Binder edits at the surface of aminoglycoside 2'-N-acetyltransferase I

The target is aminoglycoside 2'-N-acetyltransferase I from Streptoalloteichus, of an enzyme family that acetylates aminoglycoside antibiotics. Its binder site spans helices, strands and loops, and mixes aromatic side chains, exposed backbone and acidic patches.

Target sequence: MRTVRDEELTTAELAELRAFLDAAYDYEFGDEDWRHALGGWHVLGSVDGALVAHAAVIPRTLHSGSRAWRTGYVEAVGVRPDQRGHGHGRTVMLAAADHLRTTYELGALSAGPQNWAFYERLGWLRWTGPTFVEVNGERRRTTEDDGEVFVLPTPATGEFDQTAPLVCEWRSGDAW

Starting design: MSFGEQYVLAGNYRKRAERIIASLERRVAESGDPADRERLERLLATHRERLAAWLEFAEEVRRQ

Predicted complex (target, then binder):
């Protein structure tokens, strides 16, 4: 596993990563998803010099009540289709969690039901409270994301209530 | 591919699938070439079937 900053990747390496993610997502990975995976850190798993797994960790601010967390938001998790079933997804996420614990006050990600058991087994907690995005100082409900946001506590998280509102800052495209 | 097997992704498949379906619907409506339109309609049917299967699977997981 290799954890690198976005700016440490060459143009060629970024093109390779985009092609990898296209394949890992069955070519349902778009430009918005790609944009959301840039600007932070990349955890890269390789076998014989070929990429087999990836996770991005992107800085975001999440808050609940009066508590705001400097958050590592995990995006673009994927395993090369012909390398699935070898534990690469678990390995890349454990490395991402190590990075989160040393660098951020909270980890977070969005995941559909097909992956809930996977993230829960890794110690991620499914947020049960209502989700929101903050747009121009106003909170807007993101009801379609309710129950699909997971958090990972770090040594710096402090106390939190998973049933309380959880708010992300606005970004273009999918809020969560 | 099975939605419940060894397939580890972050993000929301439903949202991505819905965007693809909406794009294909627009392209079918705008197509003037019968062969191209037929190809687009087959792609649209495929994506609609995948999303329907995923929704059924997701509902099953939520009941657990």
């Amino acid at each position: 596993m290799r954890t690198v900053r976005d700016e440490e990747l060459t143009t060629a390496e970024l093109a390779e990563l985009r092609a990898f993610l296209d394949a890992a997502y069955d070519y349902e990975f778009g430009d918005e998803d790609w944009r959301h995976a840039l600007g932070g850190w990349h955890v890269l798993g390789s076998v014989d010099g070929a990429l087999v797994a990836h996770a991005a960790v992107i800085p975001r601010t999440l808050h609940s009540g009066s508590r705001a967390w400097r958050t590592g938001y995990v995006e673009a998790v994927g395993v090369r289709p012909d390398q699935r079933g070898h534990g690469h997804g678990r390995t890349v996420m454990l490395a991402a969690a190590d990075h989160l614990r040393t660098t951020y006050e909270l980890g977070a990600l969005s995941a559909g039901p097909q992956n809930w058991a996977f993230y829960e087994r890794l110690g991620w907690l499914r947020w049960t409270g209502p989700t929101f995005v903050e747009v121009n100082g106003e909170r807007r409900r993101t009801t379609e994301d309710d129950g699909e946001v997971f958090v990972l506590p770090t040594p710096a998280t402090g106390e939190f209530d998973q049933t309380a509102p959880l708010v992300c800052e606005w970004r273009s495209g999918d809020a969560w | 591919m099975s939605f419940g097997e060894q397939y580890v992704l972050a993000g929301n498949y439903r949202k991505r699938a819905e965007r693809i379906i909406a794009s294909l619907e627009r392209r079918v409506a705008e197509s003037g070439d019968p062969a191209d339109r037929e190809r687009l309609e087959r792609l649209l049917a495929t994506h609609r079937e995948r999303l329907a299967a995923w929704l059924e699977f997701a509902e099953e997981v939520r009941r657990q």

The binder is a 64-residue minibinder with an N-terminal loop and two helices. Every edit is to the binder, and each mutant is compared with the parent, the best design so far. All structures and binding effects are computed estimates, which only experiments could confirm.

1. Leu9Val, Arg14Gln and Arg19Phe together are expected to hurt, and the mutant has no reliable pose. In the parent, Leu9 rests against target Tyr25, while Arg19 forms salt bridges with target Glu32, Asp33 and Asp174. Phenylalanine cannot pair with these acids, which may contribute, although the edits are not separated.

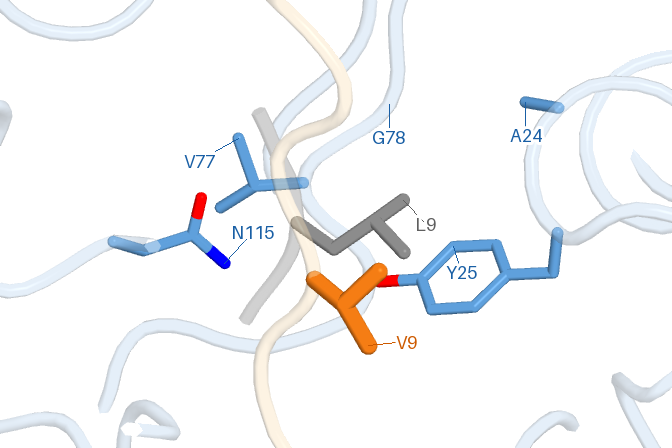
Leu9Val near target Tyr25, Val77 and Asn115, with the old side chain gray, the new one orange and target residues blue. Each close-up shows one of several predicted models, with close polar atoms joined by dashes; the text follows the consensus of the predictions, so the two can differ.

2. With Phe3Arg and Val8Ile, predicted affinity decreases, and the binder cannot be placed with confidence. The parent's Phe3 only grazes target Gln114, whereas Val8 sits against target Val77 and Phe118. Isoleucine might crowd that spot, but either edit could be responsible.

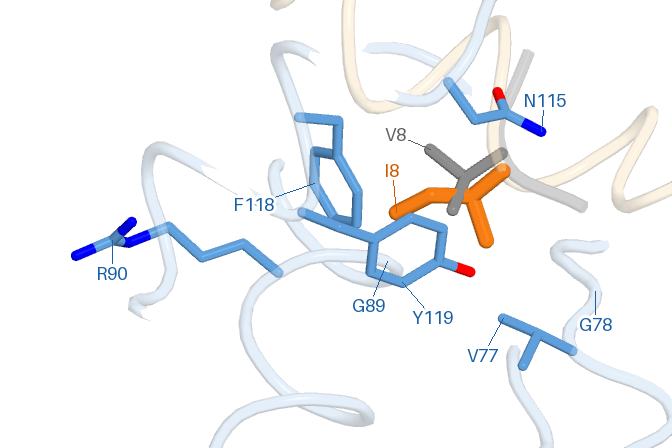
Val8Ile near target Val77, Phe118 and Tyr119.

3. The Leu9Ala, Lys15Glu mutant is inferior by the score, and its pose is uncertain. Alanine removes most of the loop side chain that meets target Tyr25. Lys15, in the first helix, pairs with target Glu144 and Asp145, which would probably repel a glutamate.

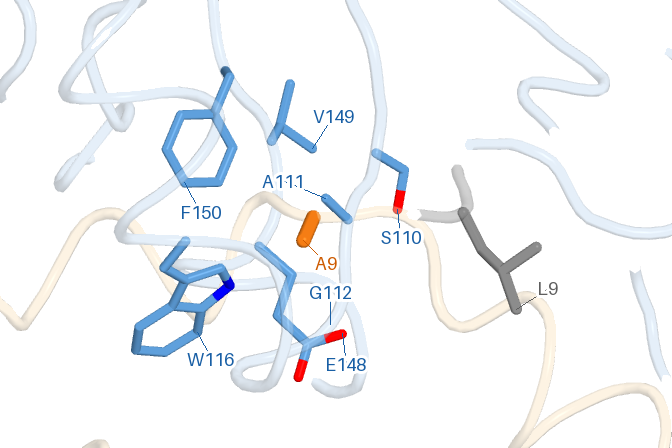
Leu9Ala, overlaid on the parent's pose, with target Ser110, Gly112 and Trp116.

4. Combining Ala10Trp, Gly11His, Arg14Asn and Ile20Tyr is expected to hurt, and no dependable pose emerges. In the parent, Ala10 touches target Val77, Gly11 bonds backbone to backbone with target Ser110 and Gly112, and Ile20 meets target Glu28. Adjacent rings at 10 and 11 may be too bulky for so close an approach.

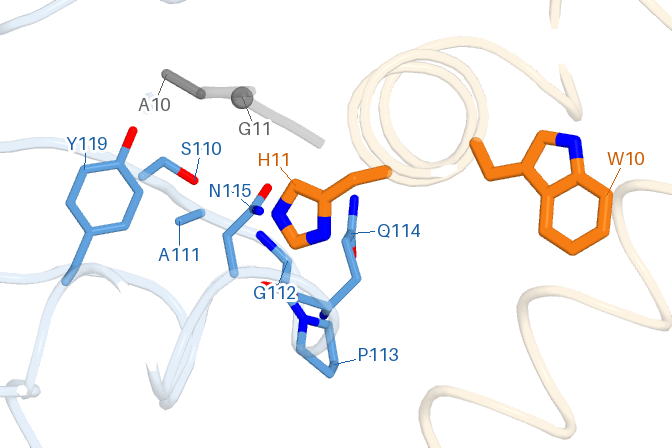
Ala10Trp and Gly11His, overlaid on the parent's pose, with target Ser110, Gly112 and Tyr119.

5. Phe3Glu, Gln6Tyr, Ile20Arg and Arg62Ile decrease predicted affinity, leaving the binding mode unresolved. The parent's Phe3 and Gln6 hardly reach the target, but Ile20 contacts target Glu28, and Arg62 lies on target Trp116 and pairs with Glu148. The loss cannot be traced to any one edit.

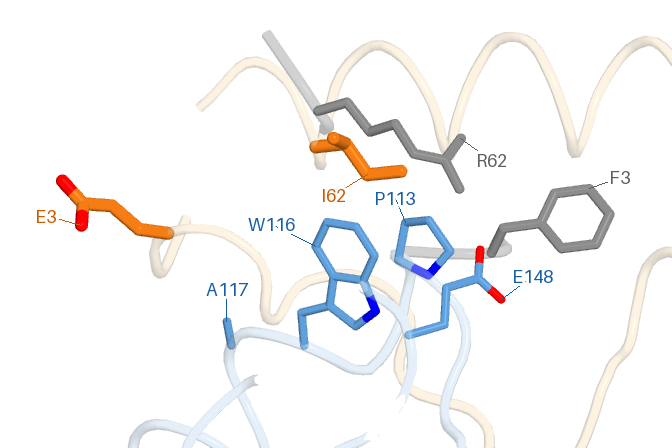
Arg62Ile and Phe3Glu, overlaid on the parent's pose, with target Pro113, Trp116 and Glu148.

6. Trp54Tyr is expected to help, and the mutant becomes the parent. In the second helix, tyrosine retains tryptophan's hydrogen bond and packing with target Gln114 but gives up target Pro113. Binder Lys15 also stops packing against target Glu144. The smaller ring may sit more easily, though the contacts do not explain the gain.

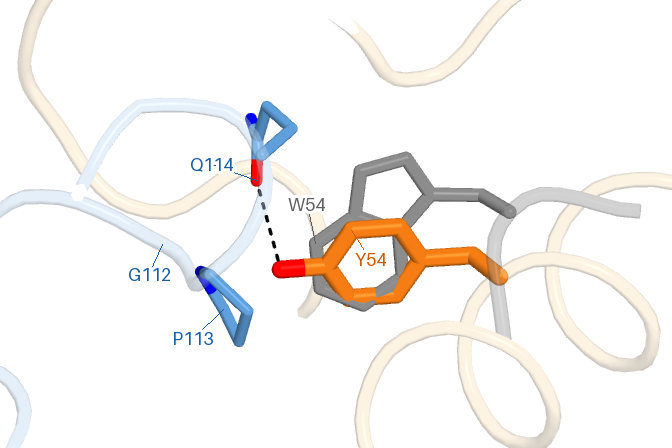
Trp54Tyr beside target Gly112, Pro113 and Gln114.

7. Gly11Ser leaves predicted affinity essentially unchanged, so the parent stays. Glycine's backbone bonds to target Ser110 and Gly112 give way to glancing contacts with Tyr25, Glu75 and Ser110, and binder Leu9 loses its backbone bond to target Tyr119. A small side chain seems tolerated despite these losses.

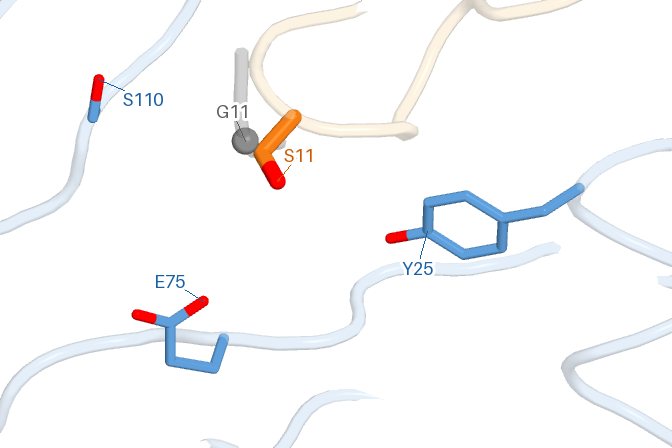
Gly11Ser with target Tyr25, Glu75 and Ser110.

8. The mutant carrying Phe3Asn and Arg14Ala is inferior by the score. In this parent, Arg14 hydrogen-bonds to the backbone of target Glu144, which alanine's side chain cannot do, and Phe3 brushes target Gln114. Neither replacement holds a lasting contact, and the bond from binder Leu9 to target Tyr119 disappears. Any of these losses could matter.

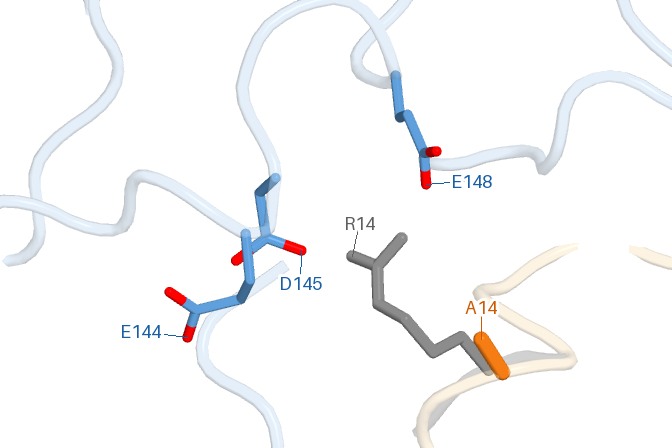
Arg14Ala near target Glu144, Asp145 and Glu148.

9. With Tyr7Ala and Ala10Asn, predicted affinity increases, and both edits are carried forward. Position 7 trades packing on target Asp26 and Arg84 for a backbone bond with Val79 and contact with Pro81. Where Ala10 merely touched target Val77, Asn10 also meets Glu75 and hydrogen-bonds to Tyr25 and the backbone of Ala76 and Val77. An amide can both donate and accept hydrogen bonds, so the pair plausibly anchors the loop better, even as binder Arg16 and Arg19 lose contacts with target Asp33.

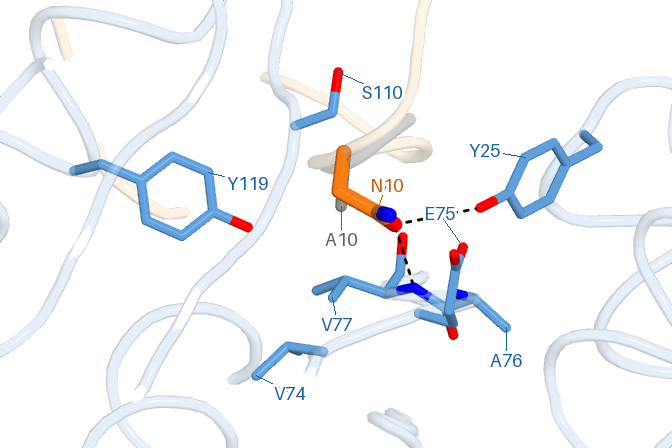
Ala10Asn among target Tyr25, Glu75, Ala76 and Val77.

10. Gln6Tyr, Leu9Thr, Asn10Asp and Val61Phe are expected to hurt severely, and the mutant lacks a trustworthy pose. The parent's Leu9 now lies against target Val77 and Phe118, a nonpolar surface that should suit threonine less. Asp10 would put a negative charge near target Glu75, and Phe61 would add bulk where valine meets target Pro113 and Trp116. Their individual effects are unknown.

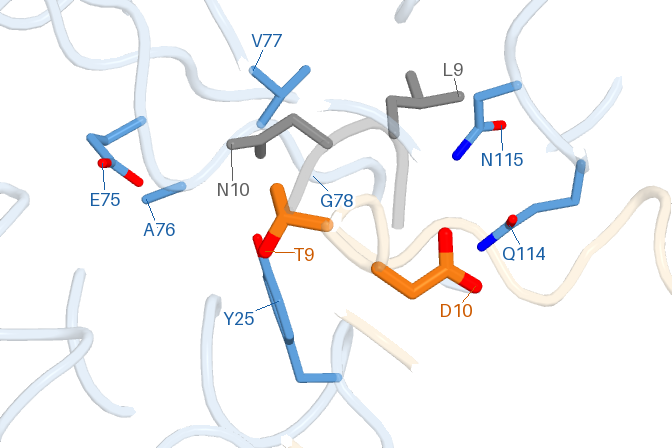
Asn10Asp and Leu9Thr, overlaid on the parent's pose, with target Tyr25, Glu75 and Val77.

11. The Ala7Gly, Lys15Arg, Ala58Leu, Val61Pro mutant is far inferior by the score. Arg15 extends its salt bridging from target Asp145 to Glu144 and Asp174, but Gly7 lets go of target Val79 and Pro81. Positions 58 and 61 both leave target Pro113, and 61 also leaves Trp116. Proline may distort the second helix, and the lost packing seems to outweigh the added charge pairs.

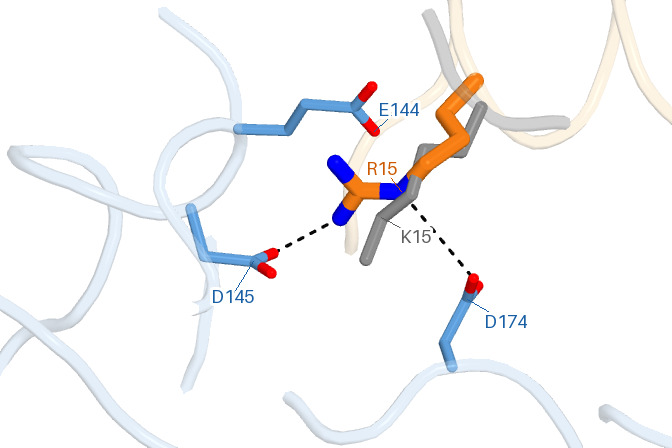
Lys15Arg facing target Glu144, Asp145 and Asp174.

12. Predicted affinity decreases with Arg16His alone. Arginine lies against target Tyr25, whereas histidine instead touches and hydrogen-bonds to target Asp33. The shorter, mostly neutral side chain probably suits this aromatic and acidic surface less well.

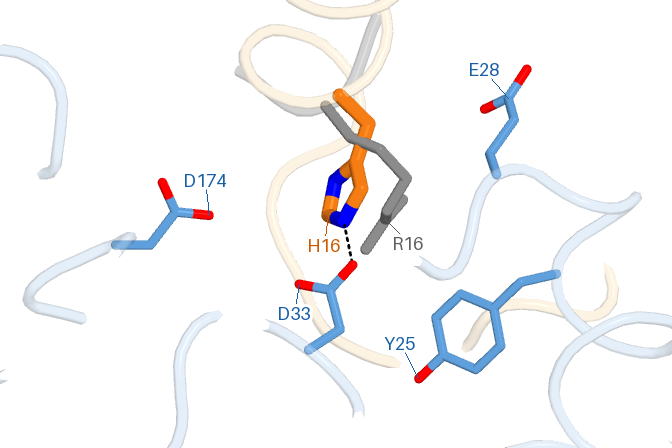
Arg16His near target Tyr25, Glu28 and Asp33.

13. Glu5Ala, Val8Gly, Thr46Arg and His47Lys together are expected to help, giving a new parent. Ala5 turns a faint contact with target Arg84 into a backbone hydrogen bond. Position 8 exchanges target Tyr25 and Asn115 for a backbone bond with Ala24, and binder Leu9 gains one to target Tyr25. Lys47 forms a salt bridge with target Glu28, which histidine scarcely reached, while position 46 stays off the interface. A closer loop and better charge pairing may both contribute.

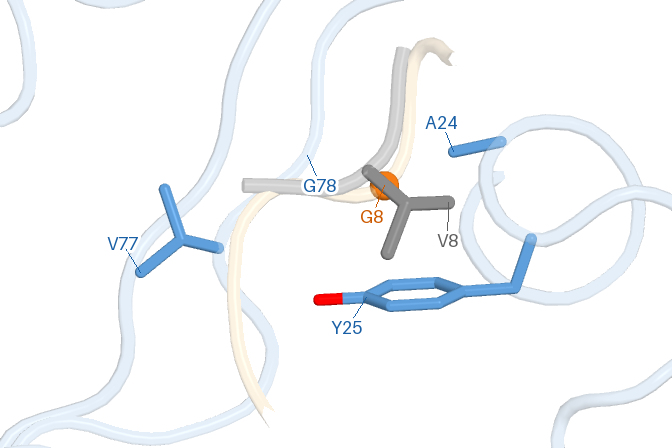
Val8Gly beside target Ala24, Tyr25 and Val77.

14. Phe3Leu, Ala5Gln and Asn10Phe yield a mutant that is inferior by the score. Phe10 packs among target Val77, Gly78, Val79, Phe118 and Tyr119, but lacks asparagine's hydrogen bonds to Tyr25 and the backbone of Val74, Ala76 and Val77. Gln5 loses the bond to target Arg84, Leu3 makes no stable contact, and binder Ala7 detaches from target Ala24, Val79 and Pro81. Nonpolar packing appears a poor substitute for this network.

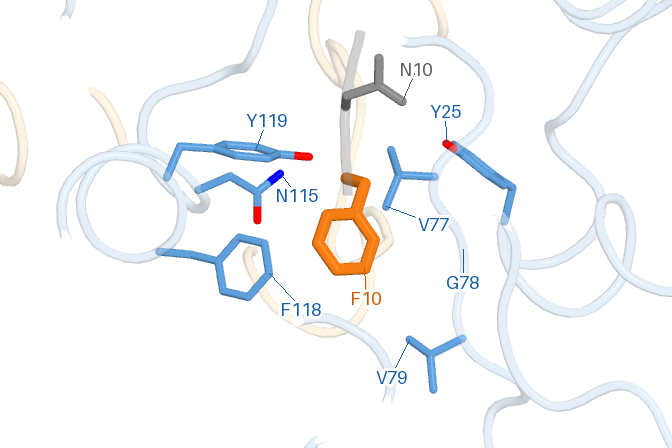
Asn10Phe among target Val77, Phe118 and Tyr119.

15. For Gln6Pro with Ile20Ala, predicted affinity increases, and the parent takes both edits. Pro6 settles on target Tyr25, whereas glutamine only skimmed Arg84 and Gln114, and Ala20 keeps isoleucine's contact with target Glu28. Binder Phe3, Ala7 and Arg50 gain contacts with target Gln114, Ala24 and Asp26, respectively, although binder Tyr54 stops packing on Gln114. Proline may stiffen the loop in a useful shape, but its effect is not isolated.

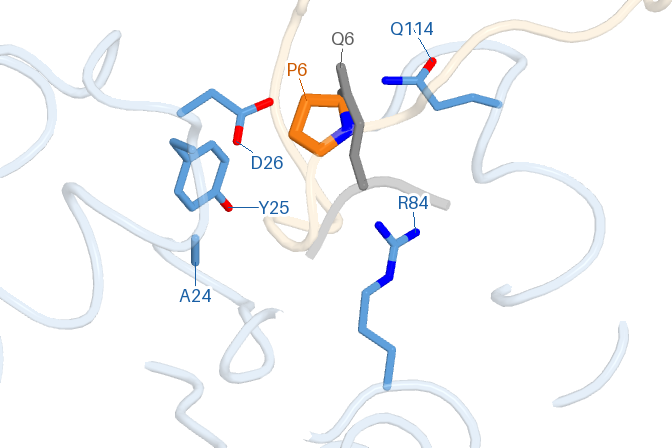
Gln6Pro near target Ala24, Tyr25 and Asp26.

16. Gly8Val, a return to the starting residue, is expected to hurt. Valine packs against target Gly89 and Phe118 in place of glycine's backbone bond with Ala24. Binder residues 7, 9 and 10 find new contacts, but Phe3, Ala5 and Pro6 lose theirs with target Gln114, Arg84 and Tyr25, respectively. In this version of the loop, the branched side chain apparently forces a less favorable path.

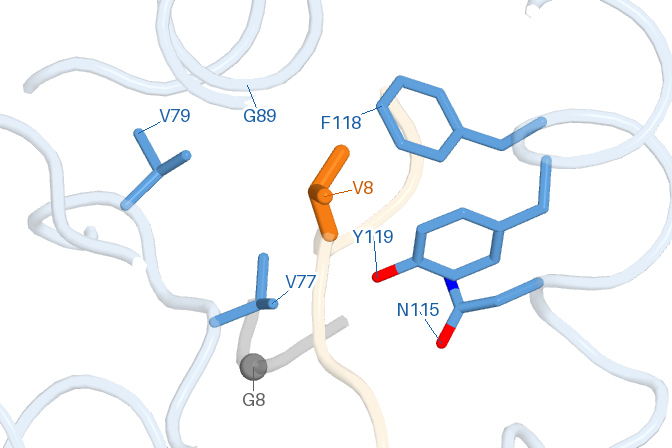
Gly8Val, with the parent overlaid on the mutant's pose, near target Gly89, Phe118 and Tyr119.

17. With Asn10Asp and Tyr54Trp, predicted affinity decreases sharply. Asp10 keeps several of asparagine's hydrogen bonds but loses the one to target Val74 and brings a like charge close to Glu75. Binder Leu9 also loses its backbone bond to target Tyr25. Repulsion is a likely cause, yet Trp54, which regains target Pro113, was itself inferior by the score in mutant 6's comparison and may share the blame.

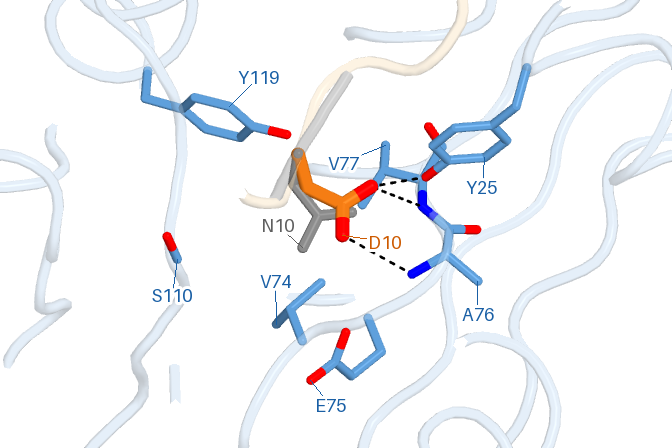
Asn10Asp among target Tyr25, Val74, Glu75 and Val77.

18. The Gly4Thr, Arg62Lys, Gln64Arg mutant is superior by the score and replaces the parent. Lys62 still lies on target Trp116 but lacks arginine's salt bridge with Glu148, and positions 4 and 64 have no persistent target contact before or after. These contacts do not account for the improvement.

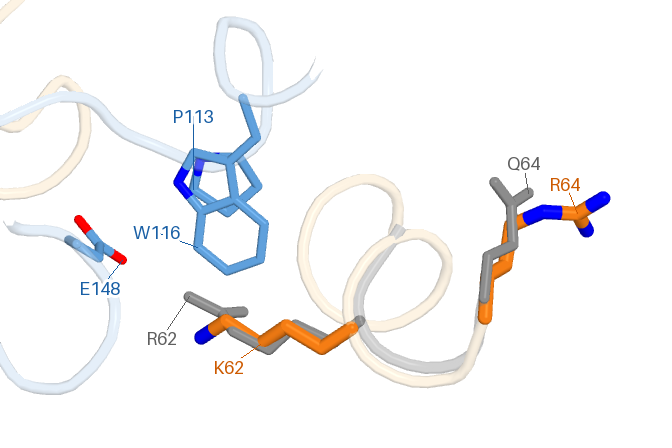
Arg62Lys and Gln64Arg, with target Pro113, Trp116 and Glu148.

Mutant 18 is the best design overall, accumulating the edits of mutants 6, 9, 13, 15 and 18. Its predicted affinity is far above that of the starting design, and its interface is modelled with confidence.

Final design: MSFTAPAGLNGNYRKRAERAIASLERRVAESGDPADRERLERLLARKRERLAAYLEFAEEVKRR

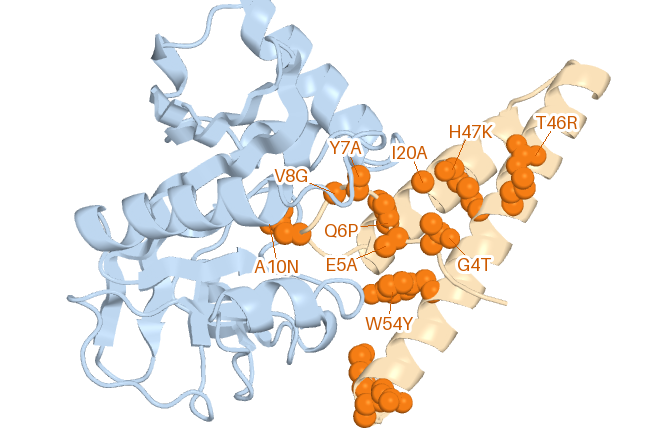
The final complex, with the target pale blue, the binder pale orange and side chains that differ from the start shown as orange spheres.

The predictions favor a binder loop that lies close to the target and hydrogen-bonds through its backbone: Pro6 against target Tyr25, small residues at 7 and 8 beside target Ala24, and glycine at 11, where serine is also tolerated. Binder Leu9 supplies nonpolar packing on target Val77 and Phe118, and a neutral amide at 10 links target Tyr25 with the backbone of Val74, Ala76 and Val77.

On the helices, the models favor positive side chains facing the target's acids: Lys15 at Glu144 and Asp145, Arg16 and Arg19 at Asp33, Lys47 at Glu28, and Arg50 at Asp26. Binder Tyr54 bonds to target Gln114, while compact Ala58 and Val61 cover target Pro113. The clearest things to avoid, from single edits, are valine at 8 in the refined loop, histidine at 16 and tryptophan in place of Tyr54. Acids at 10 or 15, aromatic rings at 10, shorter residues at 9 and proline at 61 also look unfavorable, although each is tested only alongside other edits.